# Tuning a minibinder against a bacterial CBS domain pair

A protein surface that mixes hydrophobic side chains with charged ones poses a problem for any binder, which must cover the nonpolar area without leaving charges buried and unpaired. The target here, a bacterial CBS domain pair-containing protein, presented such a surface to a 93-residue minibinder. All structures and effects described below were predicted by computer, and none was tested in an experiment.

Target sequence: MRIASIMTKRVVTVQMDDTLRSINAIFCSAKFNHLLVLEDGELVGIISDRDLLKATSPFLGTAAERPQDASRWERKAHQIMTRDLITTHPHASIKDAVELLLRNSISCLPVLTEEGHVEGIVTWKDLIRTYMGLQGEATLECCNCGTIL

Starting binder sequence: SEQEMIVRNMATFLNFLIYILSGGRPEFSSRATFLSREGDDYYFRLRVYRKNASGEPVLIAVPDYLFDARGELLRLASEESKRALKKLLRELQ

In the starting model, the binder's first helix lay against the target's Val98, Trp124, Ile128 and Tyr131. Its fifth strand made a backbone hydrogen bond to target Trp124, and its second helix met target Leu102 and Arg103. Each design below was built from, and compared with, the baseline, meaning the best design up to that point.

## L21Y

Leu21, in the binder's first helix, rested against target Val98 and Glu99 and was changed to tyrosine. The predicted effect was strongly negative, and the starting design remained the baseline. The model could not place this binder reliably, so there were no new contacts to interpret. One possibility is that the large, rigid ring did not fit where leucine had.

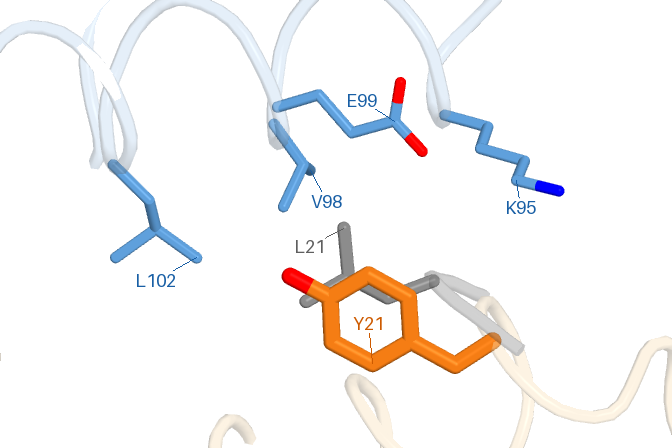
L21Y is shown near target Lys95, Val98, Glu99 and Leu102, with the old side chain gray, the new one orange and target residues blue. Only one of the repeated predictions is pictured each time, with dashes for its possible hydrogen bonds; the text goes by what most predictions agree on, which may be fewer bonds.

## L73D

On the binder's fifth strand, Leu73 only grazed target Asn33. With aspartate in its place, predicted affinity increased greatly, and this design became the baseline. Asp73 formed a hydrogen bond to target Ser107, the binder shifted, and its Lys82 came against target Ser105. A small polar side chain probably suited these polar surroundings better than leucine, although the hydrogen bond need not have been the main cause.

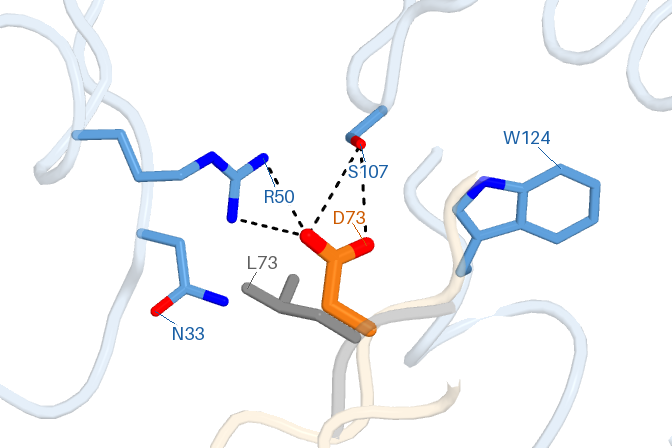
L73D is shown with target Asn33, Arg50, Ser107 and Trp124.

## L89F

Phenylalanine replaced Leu89, a second-helix residue that touched target Glu99 and Arg103. The change was predicted to be tolerated, without benefit, and was not kept. The ring also reached target Leu102, but the binder moved and lost its contacts with target Ser107 and Ser105. Gains and losses may have cancelled.

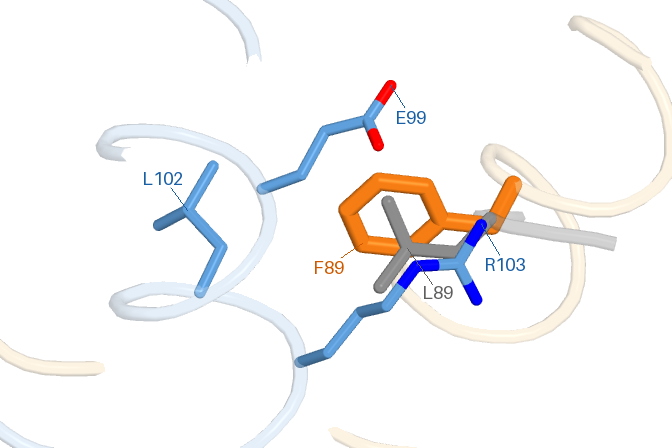
L89F is shown beside target Glu99, Leu102 and Arg103.

## F67M

Phe67, on the binder's fourth strand, lay against target Ile128 and was changed to methionine. This design scored below the baseline and was dropped. Met67 still touched Ile128, but the binder shifted, losing contact with target Met132 and Ser105 and bringing its Glu72 near the similarly charged target Asp49. The rigid ring may have held the binder in position better than a flexible chain could.

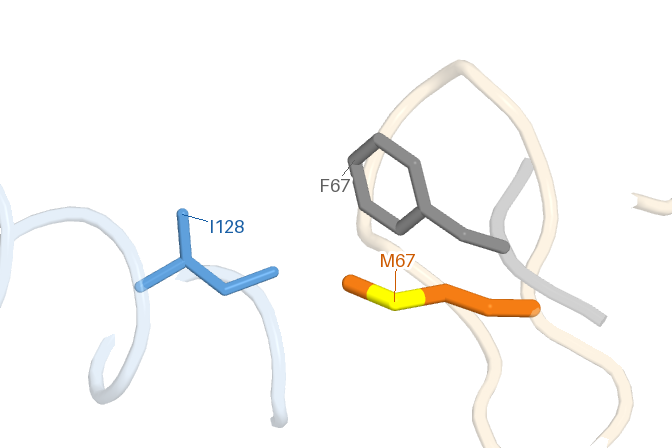
F67M is shown next to target Ile128.

## T12G

Thr12, in the binder's first helix, made a hydrogen bond to target Tyr131, and glycine removed its side chain altogether. The change was predicted to be advantageous and joined L73D in the baseline. Gly12 made only marginal contact with target Tyr131 and Thr147, while binder Phe16, a helical turn away, gained contact with target Leu134. Glycine usually destabilizes a helix, but here the freed space may have let neighboring hydrophobic groups settle together.

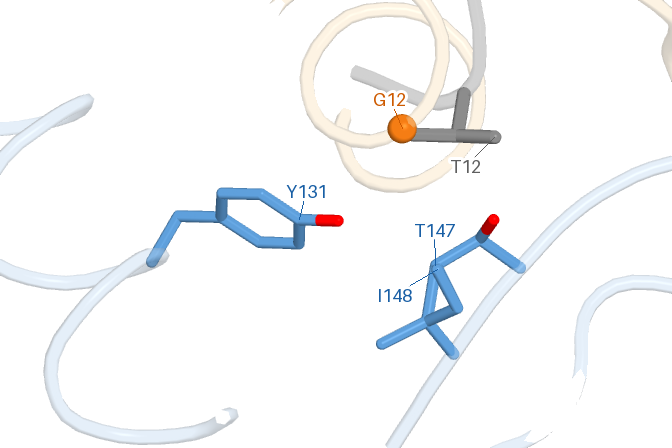
T12G is shown with target Tyr131, Thr147 and Ile148.

## G71R/L85M

Arginine replaced Gly71, a binder loop residue with a backbone hydrogen bond to target Asn33, and methionine replaced Leu85, which met target Leu102 from the second helix. The predicted effect was positive, and both changes were carried forward.

Arg71 kept the backbone bond, lay along target Asn33 and Arg50, and formed a salt bridge with target Asp49. It also brought positive charge close to Arg50, but binder Asp68 and Asp73 gained salt bridges to that residue, which may have offset the repulsion. Met85 still touched Leu102, and binder Lys82 regained a contact with target Ser105 that had lapsed with T12G. The charge network is a plausible explanation, though neither change was tried alone.

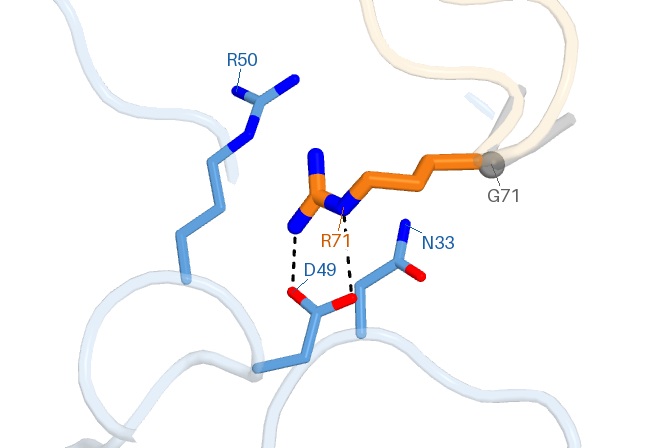
G71R is shown among target Asn33, Asp49 and Arg50.

## L21E/L89F

This design put glutamate at binder Leu21, which touched target Val98 and Glu99, and phenylalanine at binder Leu89, which touched target Arg103. Predicted affinity decreased, so the baseline stood. Glu21 formed a salt bridge with target Lys95 but sat near the negative Glu99. Phe89 added contacts with target Glu99 and Leu102, and binder Asp73 lost its bridge to target Arg50. Because L89F had been neutral on an earlier baseline, the loss of leucine at position 21 was the likelier cause.

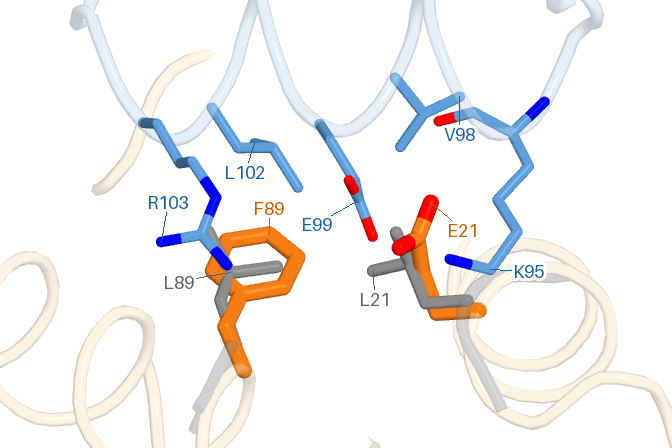
L21E/L89F is shown with target Lys95, Val98, Glu99, Leu102 and Arg103.

## M10L

Met10, in the binder's first helix, leaned on target Ile128 and was changed to leucine. The design scored about level with the baseline and was not adopted. The shorter Leu10 hardly reached Ile128, and the bridge from binder Asp73 to target Arg50 disappeared, suggesting that neither contact was decisive.

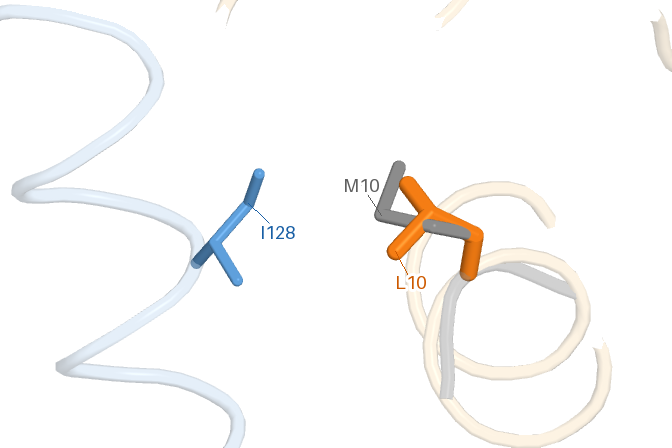
M10L is shown beside target Ile128.

## K86W

Tryptophan replaced Lys86, a second-helix residue that only brushed target Arg103. Predicted affinity was essentially unchanged, and lysine stayed. Trp86 lay against Arg103 and made a hydrogen bond to its backbone. The contacts did not explain why this brought no benefit.

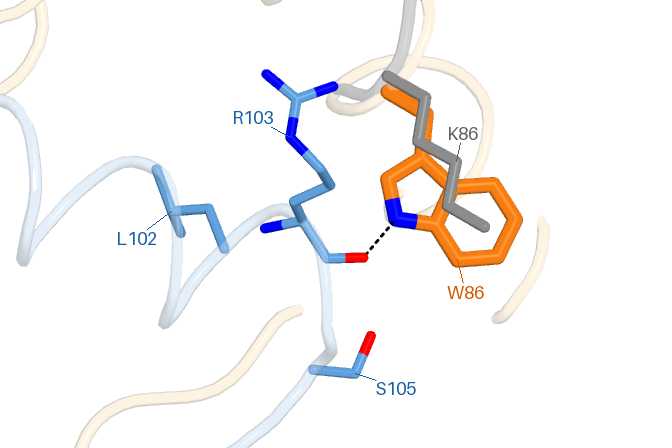
K86W is shown near target Leu102, Arg103 and Ser105.

## K82Q

Lys82, in the same binder helix, touched target Ser105 and was changed to glutamine. The predicted effect was neutral, leaving the baseline as it was. Gln82 formed a hydrogen bond to Ser105. Such a bond replaces others that both groups could make with water, which may be why it added little.

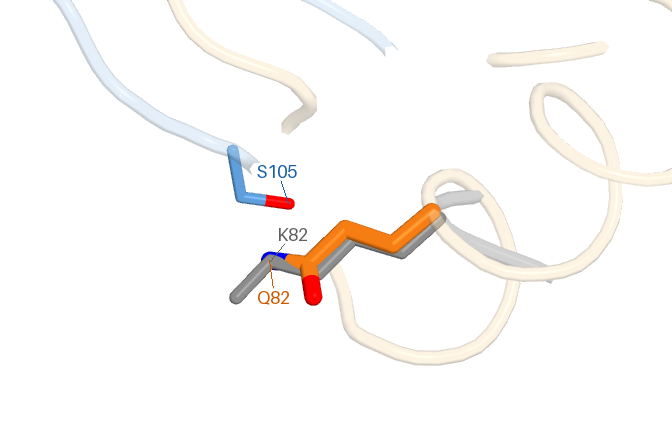
K82Q is shown with target Ser105.

## S30K/R71Y

Binder Ser30, on the first strand and without a lasting target contact, became lysine, while binder Arg71, which engaged target Asn33, Asp49 and Arg50, became tyrosine. The pair was predicted to be damaging and was discarded. Lys30 found no steady partner, and Tyr71 merely rested on Asn33. The backbone bond and the bridge to Asp49 were gone, as were the bridges from binder Asp68 and Asp73 to Arg50. These losses pointed to R71Y, although an effect of S30K could not be excluded.

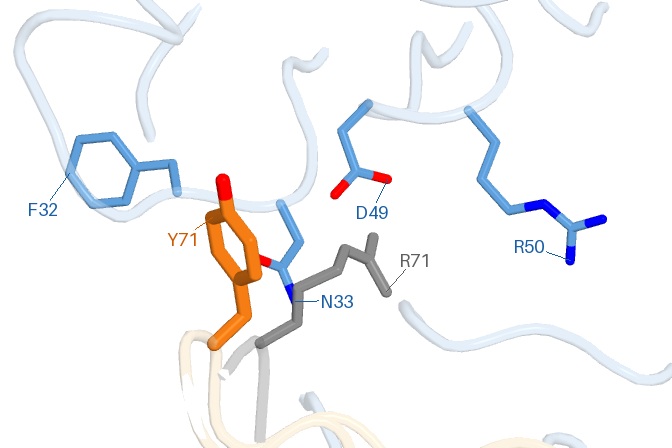
R71Y is shown with target Phe32, Asn33, Asp49 and Arg50.

## M10I

Binder Met10, in contact with target Ile128, was changed to isoleucine. This was predicted to be tolerated but offered no gain and was not kept. Ile10 preserved the contact, while binder Asp73 lost its bridge to target Arg50. The position appeared to accept different aliphatic side chains of similar size.

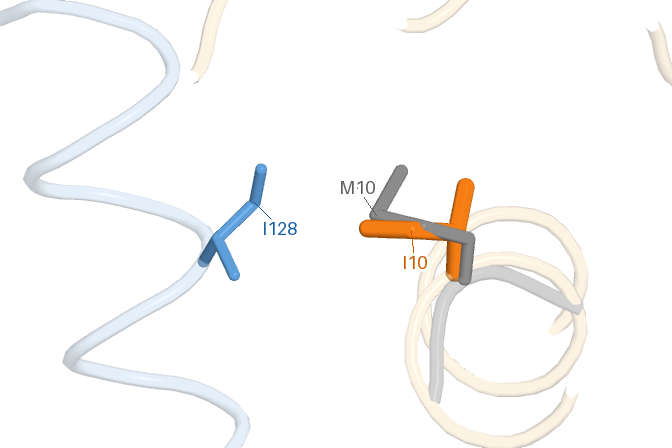
M10I is shown next to target Ile128.

## L76H

Histidine replaced Leu76, which sat on the binder's fifth strand just within reach of target Leu102. The design scored about the same as the baseline, which was retained. His76 made a hydrogen bond to the backbone of Leu102 and touched target Ser105, and binder Tyr65 also came against Leu102. The cost of taking a polar ring out of water may have balanced these additions.

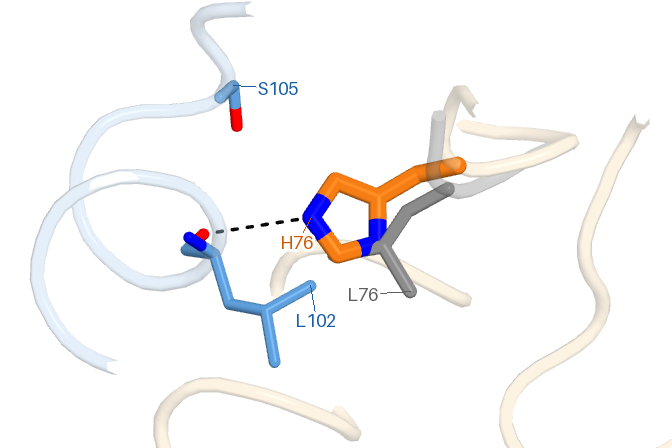
L76H is shown beside target Leu102 and Ser105.

## L21W/R31L

Binder Leu21, against target Val98 and Glu99, became tryptophan, and binder Arg31, a first-strand residue with no persistent target contact, became leucine. The predicted effect was negative, and neither change was kept. Trp21 touched target Val98 and Leu102 but no longer Glu99, while Leu31 remained uninvolved. A poor fit of the bulky ring would agree with L21Y, though R31L may also have contributed.

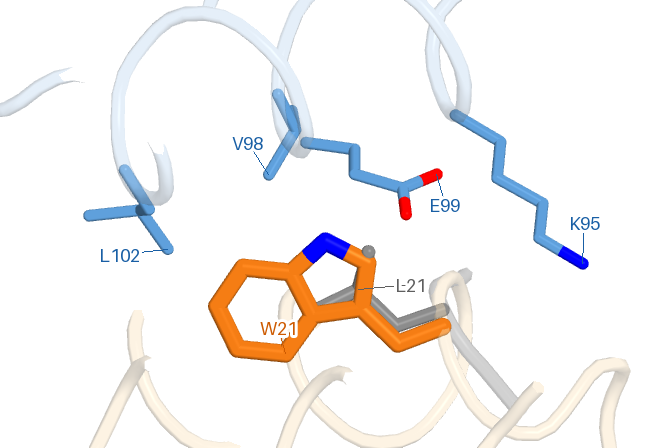
L21W is shown with target Lys95, Val98, Glu99 and Leu102.

## E72Q/K86Y

Glutamine replaced binder Glu72, which formed a salt bridge from the fifth strand to target Lys125, and tyrosine replaced binder Lys86, in light contact with target Arg103. Predicted affinity hardly moved, so the baseline stayed. Gln72 still lay against Lys125 without the bridge, and Tyr86 rested on Arg103 and made a hydrogen bond to target Ser105. Either both changes mattered little, or one compensated for the other.

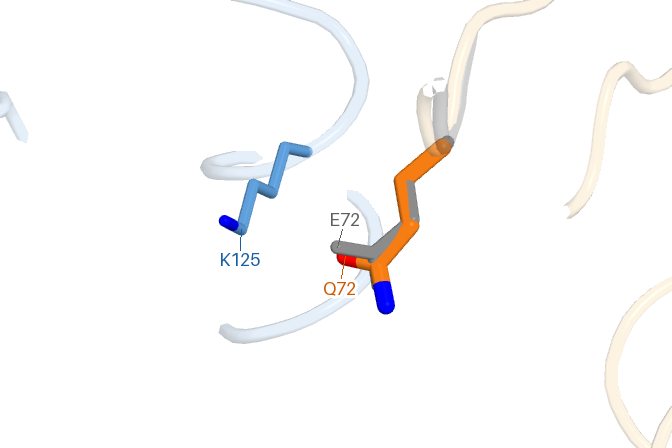
E72Q is shown beside target Lys125.

## L21F

Binder Leu21, the neighbor of target Val98 and Glu99, was changed to phenylalanine. The design scored below the baseline and was set aside. Phe21 kept both contacts and also reached target Lys95 and Leu102, so lost contact could not explain the result. Taken with the other variants here, it suggested a preference for leucine's size, branched shape and lack of charge.

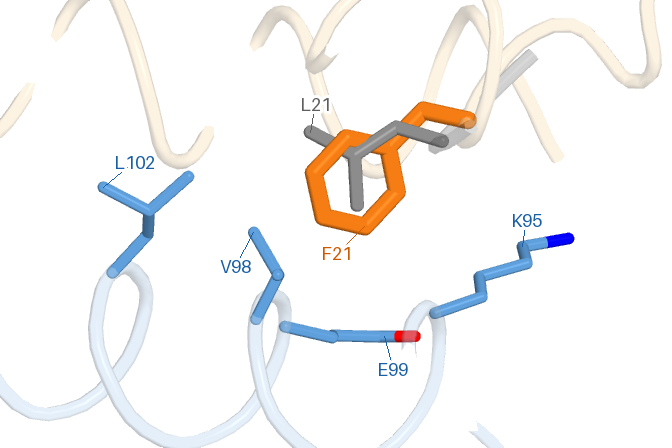
L21F is shown among target Lys95, Val98, Glu99 and Leu102.

## F16Y/R71E

Binder Phe16, which lay against target Tyr131 and Leu134, became tyrosine, and binder Arg71, the salt bridge partner of target Asp49, became glutamate. The combination was predicted to be damaging and was not adopted. Tyr16 kept the same neighbors, but Glu71 lost the arginine's contacts and put negative charge near Asp49. Binder Asp68 also lost its bridge to target Arg50, and binder Asp73 its hydrogen bond to target Ser107. Disruption of this polar network was the likely cause, although the changes were not separated.

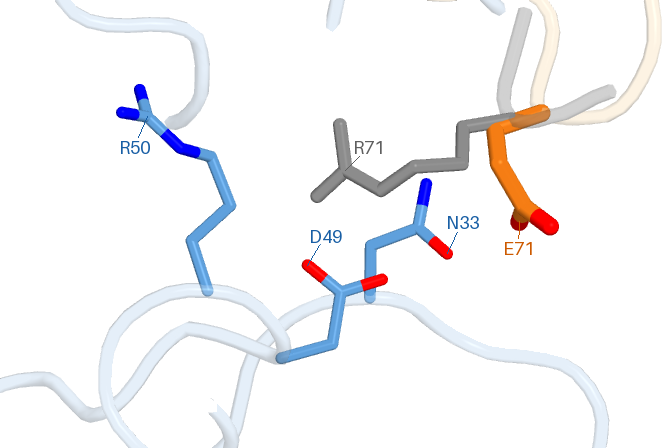
R71E is shown with target Asn33, Asp49 and Arg50.

## T12G/G71R/L73D/L85M

The best design overall carried T12G/G71R/L73D/L85M. It scored far above the starting design, and its interface was predicted with confidence.

Final binder sequence: SEQEMIVRNMAGFLNFLIYILSGGRPEFSSRATFLSREGDDYYFRLRVYRKNASGEPVLIAVPDYLFDARREDLRLASEESKRAMKKLLRELQ

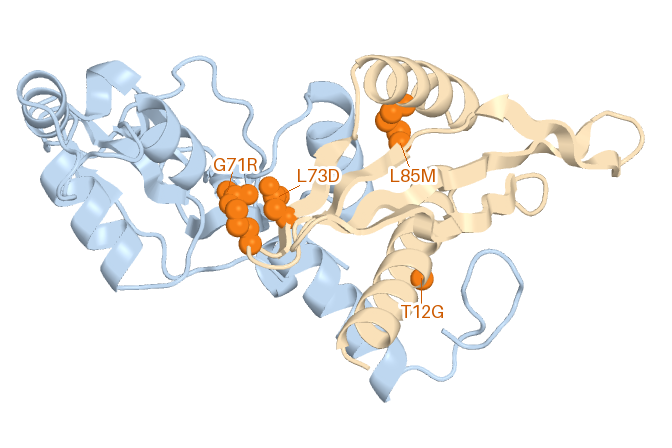
The final complex is shown with the target pale blue, the binder pale orange and the side chains that differ from the start as orange spheres.

## What this target wants from a binder

The predictions favored a hydrophobic face on the binder's first helix. Binder Phe13, Phe16, Leu17, Ile20 and Leu21 covered the target helices bearing Val98, Trp124, Ile128 and Tyr131, supported by binder Phe67 and Leu74. Within the binder, position 21 did best with leucine, position 67 with phenylalanine over methionine, and position 12 with glycine over threonine, while position 10 accepted methionine, leucine or isoleucine.

At the polar patch formed by target Asn33, Asp49, Arg50 and Ser107, the models favored complementary charges on the binder: aspartate at position 73 and, on evidence from paired changes, arginine at position 71, with Asp68 alongside. Binder Met85, which arrived together with that arginine, covered target Leu102.

The predictions argued against aromatic rings at binder position 21, and probably against glutamate there and against tyrosine or glutamate at position 71. Extra contacts from binder positions 76, 82, 86 and 89 were tolerated but brought no predicted gain, so matching shape and charge appeared to matter more than touching more of the target.